The target was the histidine-containing phosphotransfer protein from Solanoideae.

Target sequence: MMEDGAMGLINNEFEHLMISKRAEDPQFVVETIQEYCAEVKAILSQMKNDIATPDVEFSPLVASCDLVKKKSTRIGCELVISTCMLLIGACDERNKKKFSQTLELLKKDFSTTQSQLETYAWLERRIINVQVDQAESSGF

Starting binder sequence: MTKEELKKLDPKELENYLDELFGEDIPIEALILSGNYDFKTFFKVISAIGALIQEGLITYEQLDKVLDEIEEKKKQ

Modelled complex:
Amino acid sequence: MMEDGAMGLINNEFEHLMISKRAEDPQFVVETIQEYCAEVKAILSQMKNDIATPDVEFSPLVASCDLVKKKSTRIGCELVISTCMLLIGACDERNKKKFSQTLELLKKDFSTTQSQLETYAWLERRIINVQVDQAESSGF
Amino acid sequence: MTKEELKKLDPKELENYLDELFGEDIPIEALILSGNYDFKTFFKVISAIGALIQEGLITYEQLDKVLDEIEEKKKQ
Repeated sequence: MMEDGAMGLINNEFEHLMISKRAEDPQFVVETIQEYCAEVKAILSQMKNDIATPDVEFSPLVASCDLVKKKSTRIGCELVISTCMLLIGACDERNKKKFSQTLELLKKDFSTTQSQLETYAWLERRIINVQVDQAESSGF
Repeated sequence: MTKEELKKLDPKELENYLDELFGEDIPIEALILSGNYDFKTFFKVISAIGALIQEGLITYEQLDKVLDEIEEKKKQ
């Protein structure tokens, strides 16, 4: 499955997760995306604040990067995973300037990924609503 | 098309634009009403719409109006 630029953002783990959960709980898909986006955005904001402190410690920053990477791996956000690895590298070098620059790249990559995830959630929500309306009109 | 041109489209005109963008093989009406789609096709639609949203060319409000009209037409 070799596709356009969208494949660089989201990988096959996303497909596997969403297909497996849609049949059990259609609302899970939408809620999972919303939760992921909110959690990652909060972590990125916290890392921005942390790197701004004069005596920043990189060990907590590595833990935050690792958490974003783990959450992104579970849902299949390949681009975010890749940029997290660069950010971890900046921590390993204890390079505050490189970390800050790479964090801005990660924020941009996340924003692009978030747009596609939110569009997926929006469309899925609309499809669910149509299916519910059809079922209610038909009686069961 | 530009943001200003897309903004002037009524819901049916926007639906037609999106269908042309995706090709006649995946009309958005059929995708929404059937609920039966393969992931590859669904993601192509998502990727195109997501790009339009990110570029600020269209809004979810405009898209909702398209889908609202599709749903209303189905009830007839």

Nothing was measured in the laboratory: all structures and effects on binding are computational predictions.

## Design 1: Ile46Leu

The Ile46Leu variant was predicted to bind far more weakly than the starting design. In the binder's fourth helix, either side chain lay against target Thr119, Tyr120 and Leu123, but binder Gln54 lost its hydrogen bond to target Thr112. Leucine branches farther from the backbone and may have shifted how the helix sat.

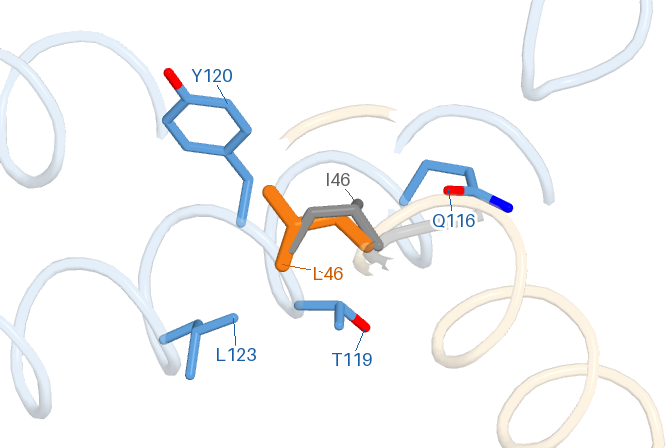
Ile46Leu beside Gln116, Thr119, Tyr120 and Leu123, with the old side chain gray, the new one orange and target residues blue. Dashes in these pictures mark polar contacts in a single prediction; a bond that most other predictions lack is treated as absent in the text.

## Design 2: Leu33Ala

Leu33Ala weakened predicted binding relative to the starting design. Leucine, in the binder's third helix, had a backbone hydrogen bond with target Gln131, whereas alanine made no lasting contact. Since alanine has the same backbone, the larger side chain probably helped position this segment.

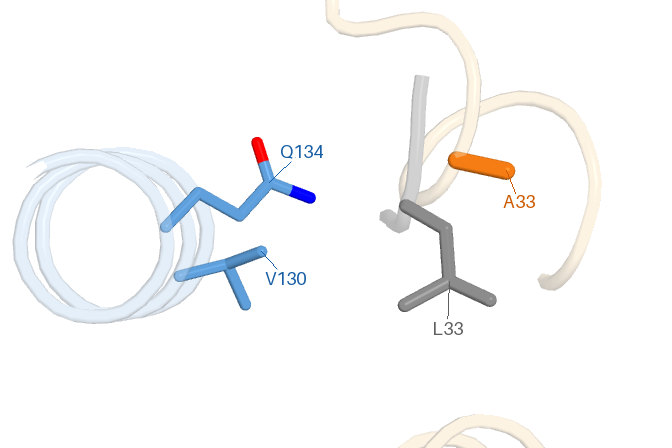
Leu33Ala with target Val130 and Gln134.

## Design 3: Asp68His

With Asp68His applied, modelled binding was greatly reduced. The aspartate, in the binder's fifth helix, had formed a salt bridge with target Arg126, which a mostly neutral histidine could not replace. Binder Asp64 also lost its backbone hydrogen bond with that arginine, and a new contact between binder Lys74 and target Gln134 apparently did not compensate.

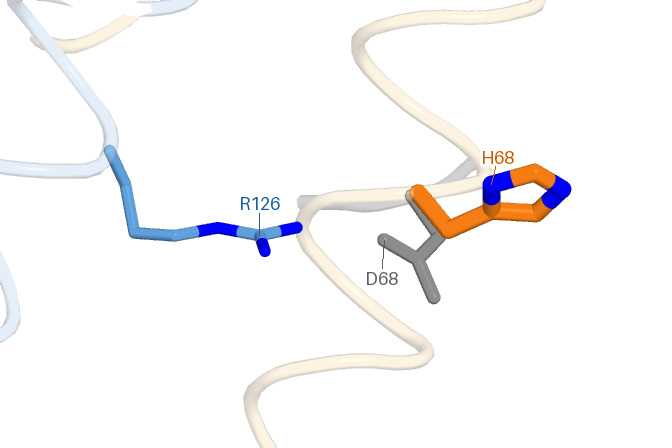
Asp68His with target Arg126.

## Design 4: Phe43Glu

The Phe43Glu variant was expected to bind on par with the starting design. Phenylalanine, in the fourth helix, had touched target Ile10, while glutamate found no stable partner. The backbone hydrogen bond between binder Asp64 and target Arg126 disappeared again, suggesting that neither interaction mattered much.

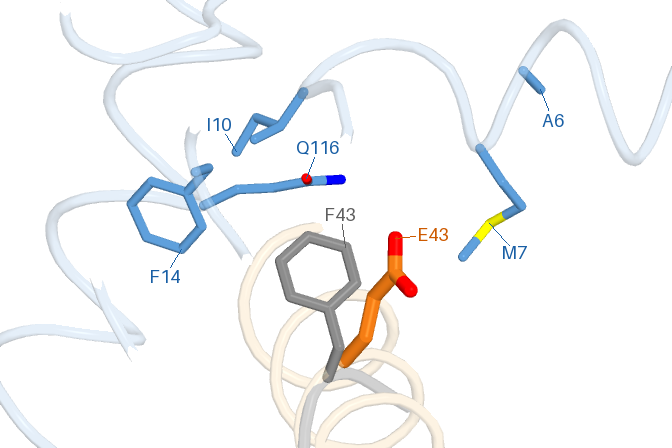
Phe43Glu near target Ile10, Phe14 and Gln116.

## Design 5: Glu71Asp

Glu71Asp sharply weakened predicted binding. The glutamate, in the fifth helix, had paired with target Arg126 despite sitting near the like charge of target Asp133. Aspartate kept the charge on a shorter side chain, but the binder could no longer be placed reliably, so its contacts offered no explanation.

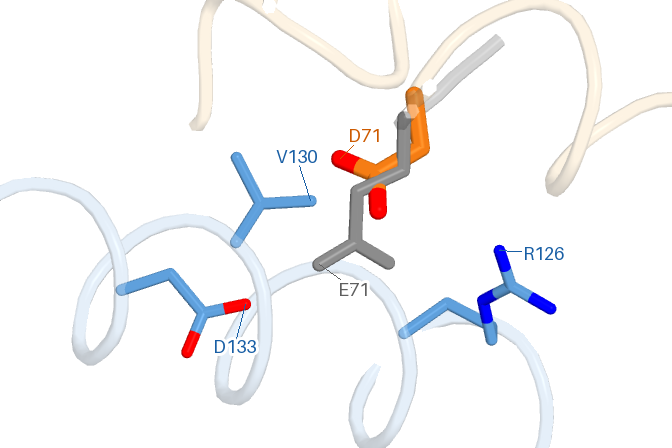
Glu71Asp with target Arg126, Val130 and Asp133.

## Design 6: Leu67Pro

With Leu67Pro applied, computed binding fell far below that of the starting design. Leucine had rested against target Trp122 and Arg126, and the variant had no dependable binding position. Proline lacks a backbone amide hydrogen and probably distorted the fifth helix, which carried the acidic partners of Arg126.

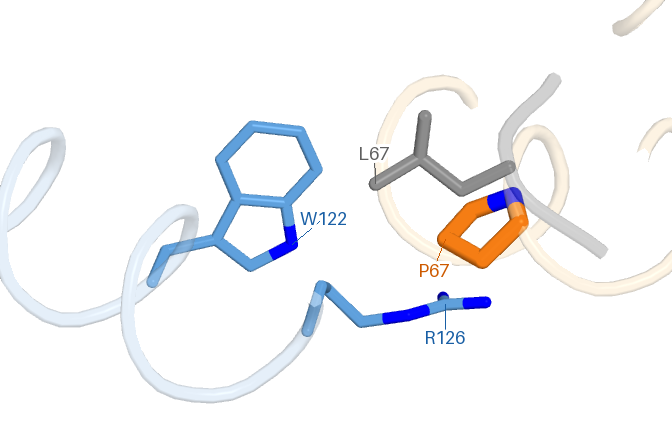
Leu67Pro laid onto the earlier design's pose, with target Trp122 and Arg126.

## Design 7: Phe39Tyr

The Phe39Tyr variant was predicted to bind about as well as the starting design, which remained the best design so far. In the fourth helix, phenylalanine had touched target Phe14 and Glu15. Tyrosine stayed against Glu15 and hydrogen-bonded to its backbone but left Phe14, plausibly an even trade.

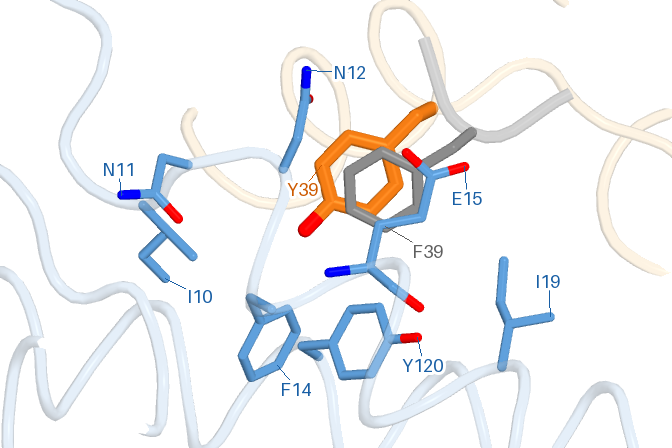
Phe39Tyr near target Phe14, Glu15, Ile19 and Tyr120.

## Design 8: Gly50Ser

Gly50Ser improved predicted binding over the starting design. Serine preserved glycine's backbone hydrogen bond with target Ser115 and added contact with target Gln116 and Thr119, while binder Phe39 reached target Ile19. A small polar side chain probably filled spare room between the fourth helix and these polar neighbours. The change was carried forward.

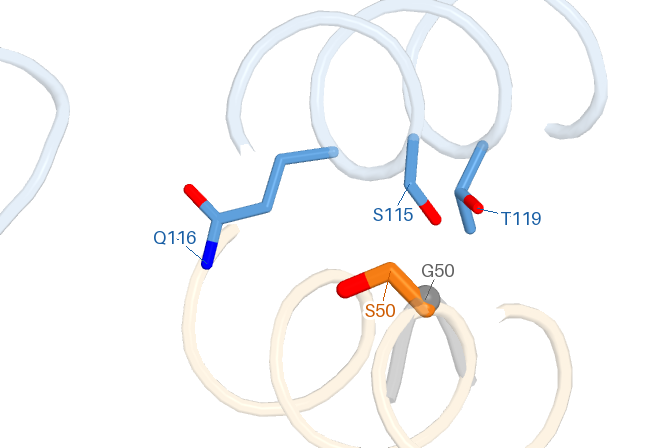
Gly50Ser with target Ser115, Gln116 and Thr119.

## Design 9: Glu71Leu

With Glu71Leu applied, predicted binding was reduced relative to the best design so far. Leucine retained glutamate's contact with target Val130 and removed the like charge near Asp133, but gave up the Arg126 salt bridge, the likely cost. Binder Gln54 gained a hydrogen bond to target Ser111, while binder Phe39 and Ser50 lost touch with target Ile19 and Thr119, respectively.

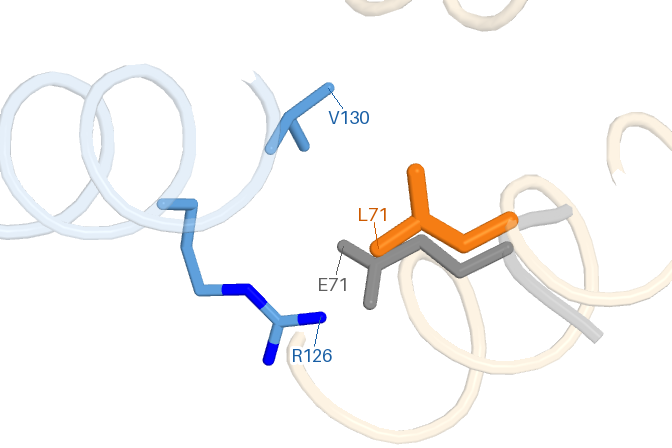
Glu71Leu with target Arg126 and Val130.

## Design 10: Ser34Gln

The Ser34Gln variant was expected to match the best design so far in binding. Serine, in the third helix, had only grazed target Gln131, and glutamine held no contact, so little seemed at stake. Binder Ile32 gained contact with target Ile127 as binder Phe39 left target Ile19.

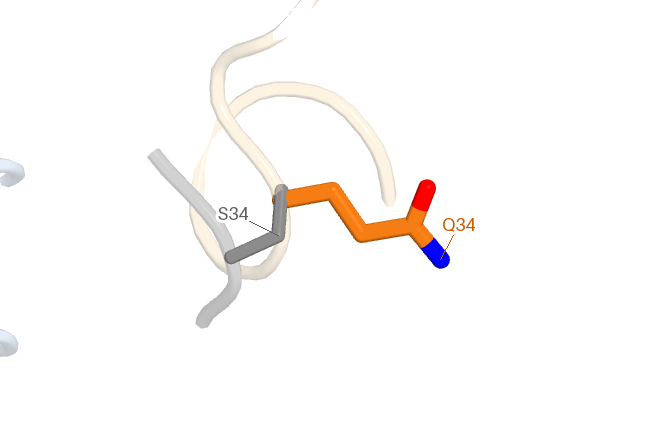
Ser34Gln, with no target residue close enough to draw.

## Design 11: Phe42Lys

Phe42Lys left predicted binding essentially steady. In the fourth helix, it exchanged aromatic packing against target Tyr120, Leu123 and Ile127 for a salt bridge with target Glu15. Binder Phe39 lost much of its packing, while binder Leu31 met target Trp122 and Leu123 and binder Gln54 hydrogen-bonded to the backbone of target Ser111. Gains and losses apparently balanced.

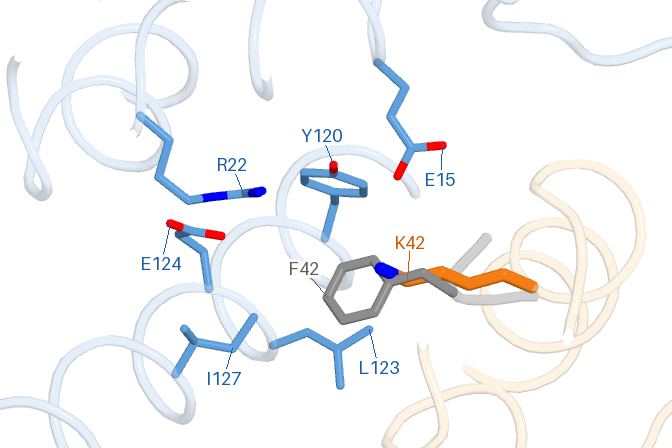
Phe42Lys with target Glu15, Tyr120, Leu123 and Ile127.

## Design 12: Phe43Met

With Phe43Met applied, modelled binding was enhanced over the best design so far. In the Ser50 design, phenylalanine had touched target Ile10, Gln116 and Tyr120. Methionine kept only Tyr120, and binder Phe39 left target Ile19. However, binder Ile32 and Tyr37 settled against target Ile127, and Tyr37, in a loop, hydrogen-bonded to target Glu124.

The slimmer, flexible side chain may have let these neighbours approach the target, so the benefit was probably indirect. The change was carried forward alongside Gly50Ser.

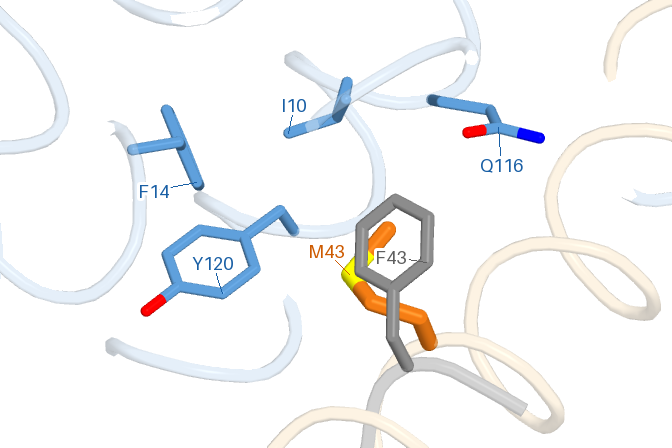
Phe43Met with target Ile10, Phe14, Gln116 and Tyr120.

## Design 13: Phe42Lys

The Phe42Lys variant, now with Met43 present, was predicted to bind on par with the best design so far. Lysine replaced the ring's packing with salt bridges to target Glu15 and Glu124, and binder Leu31 touched target Leu123. These gains seemed to offset losing the newly formed contacts of binder Ile32 and Tyr37.

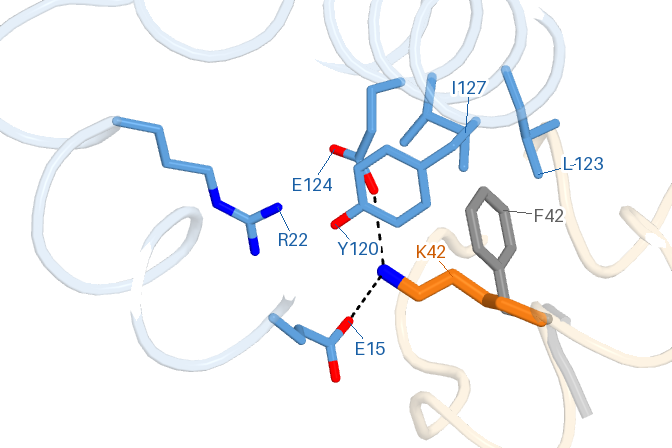
Phe42Lys with target Glu15, Tyr120, Leu123, Glu124 and Ile127.

## Design 14: Ile32Ala

Ile32Ala weakened predicted binding versus the best design so far. Alanine did not reach target Ile127 as isoleucine had. Binder Leu33 lost its backbone hydrogen bonds with target Gln131 and Gln134, and binder Tyr37 its bond to target Glu124. Despite small gains at binder Leu31 and Asp64, the third helix seemed to need this hydrophobic support.

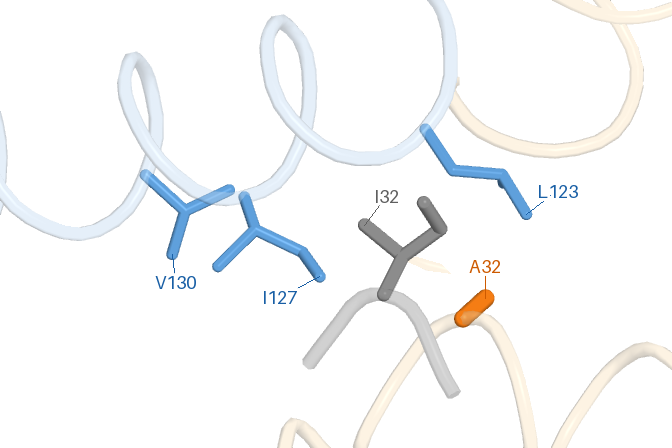
Ile32Ala with target Leu123, Ile127 and Val130.

## Design 15: Glu69Tyr

With Glu69Tyr applied, computed binding was reduced. Neither side chain at this fifth-helix position held a contact with the target. Binder Tyr37 lost its hydrogen bond to target Glu124, but the contacts did not reveal how the change caused that.

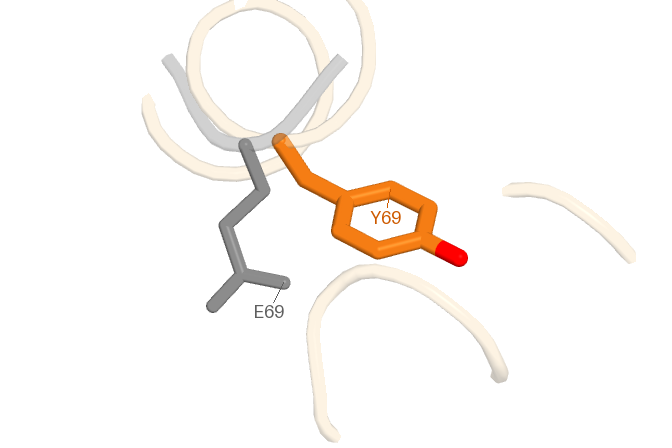
Glu69Tyr, with no target residue close enough to draw.

## Design 16: Asp10Ser

The Asp10Ser variant was expected to bind much like the best design so far. This binder loop residue lay away from the target before and after the change, and the interface was undisturbed.

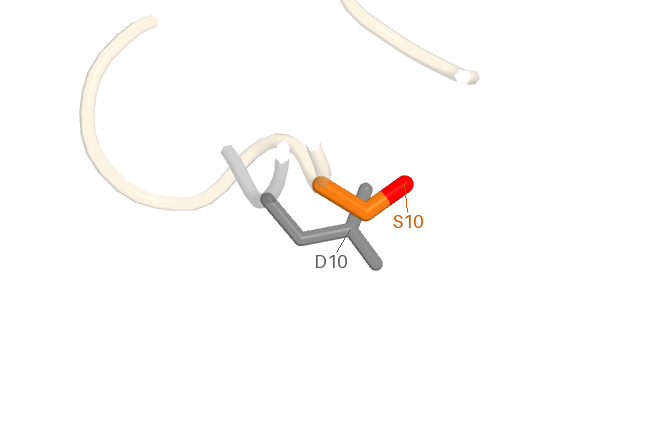
Asp10Ser, with no target residue close enough to draw.

## Design 17: Glu71Asp

Glu71Asp, this time alongside Ser50 and Met43, greatly weakened predicted binding. Aspartate kept the salt bridge with target Arg126 but lost contact with target Val130. Binder Ile32 also left target Ile127, and binder Leu33 lost its backbone hydrogen bonds. Together with the earlier aspartate and leucine variants, this suggested that the position needed both glutamate's reach and its charge.

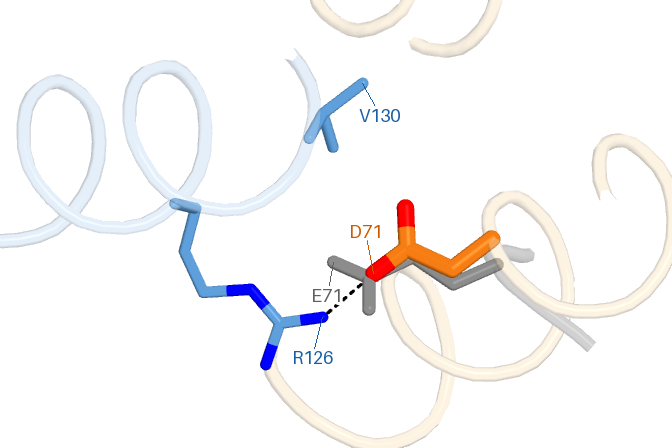
Glu71Asp with target Arg126 and Val130.

## Design 18: Leu67Met

With Leu67Met applied, predicted binding was maintained. Methionine, similarly hydrophobic and comfortable in a helix, lay against target Trp122 and Arg126 as leucine had. Binder Leu33 lost its backbone hydrogen bond with target Gln131 at no evident cost. The change was not kept.

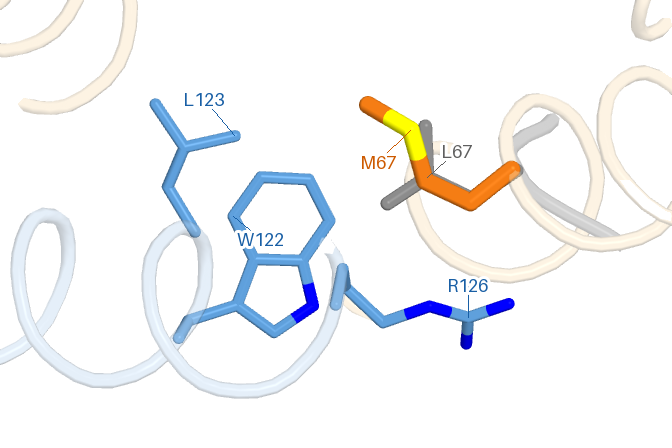
Leu67Met with target Trp122, Leu123 and Arg126.

## The best design overall

Design 12, carrying Gly50Ser and Phe43Met, was the best. It was predicted to bind far better than the starting design, with a confidently modelled interface.

Final binder sequence: MTKEELKKLDPKELENYLDELFGEDIPIEALILSGNYDFKTFMKVISAISALIQEGLITYEQLDKVLDEIEEKKKQ

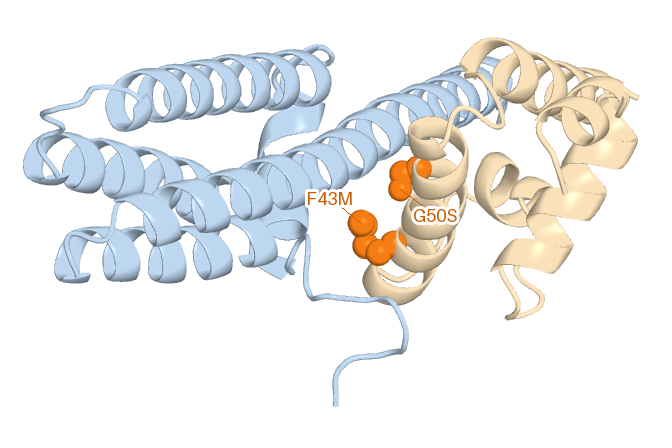
The whole final complex, with the target pale blue, the binder pale orange and the side chains that differ from the start as orange spheres.

## What the target wants

The predictions favored a binder covering the target helix from Thr112 to Gln134. Binder Ile46 lay over its Thr119, Tyr120 and Leu123 patch, where even leucine was a poor substitute. Binder Ile32 and Leu33 did better than alanine at the far end, and position 67 accepted leucine or methionine against target Trp122, but not proline.

Target Arg126 favored acidic partners, namely binder Asp64, Asp68 and Glu71. Removing the charge at 68 or 71, or shortening the side chain at 71, lowered predicted binding. Binder Ile49, Gln54, Tyr60, Leu63 and Asp64 all contacted the target but were never varied, so their preferences remained untested.

The modelled gains came from a small polar serine at binder position 50 and a flexible methionine at 43, the latter accompanied by new contacts from Tyr37. Position 39 tolerated either aromatic residue tried, and position 42 accepted phenylalanine or a lysine paired with nearby target glutamates. Away from the interface, changes at binder positions 10 and 34 made little difference, but the predictions favored keeping Glu69 over tyrosine even though it never held a contact with the target.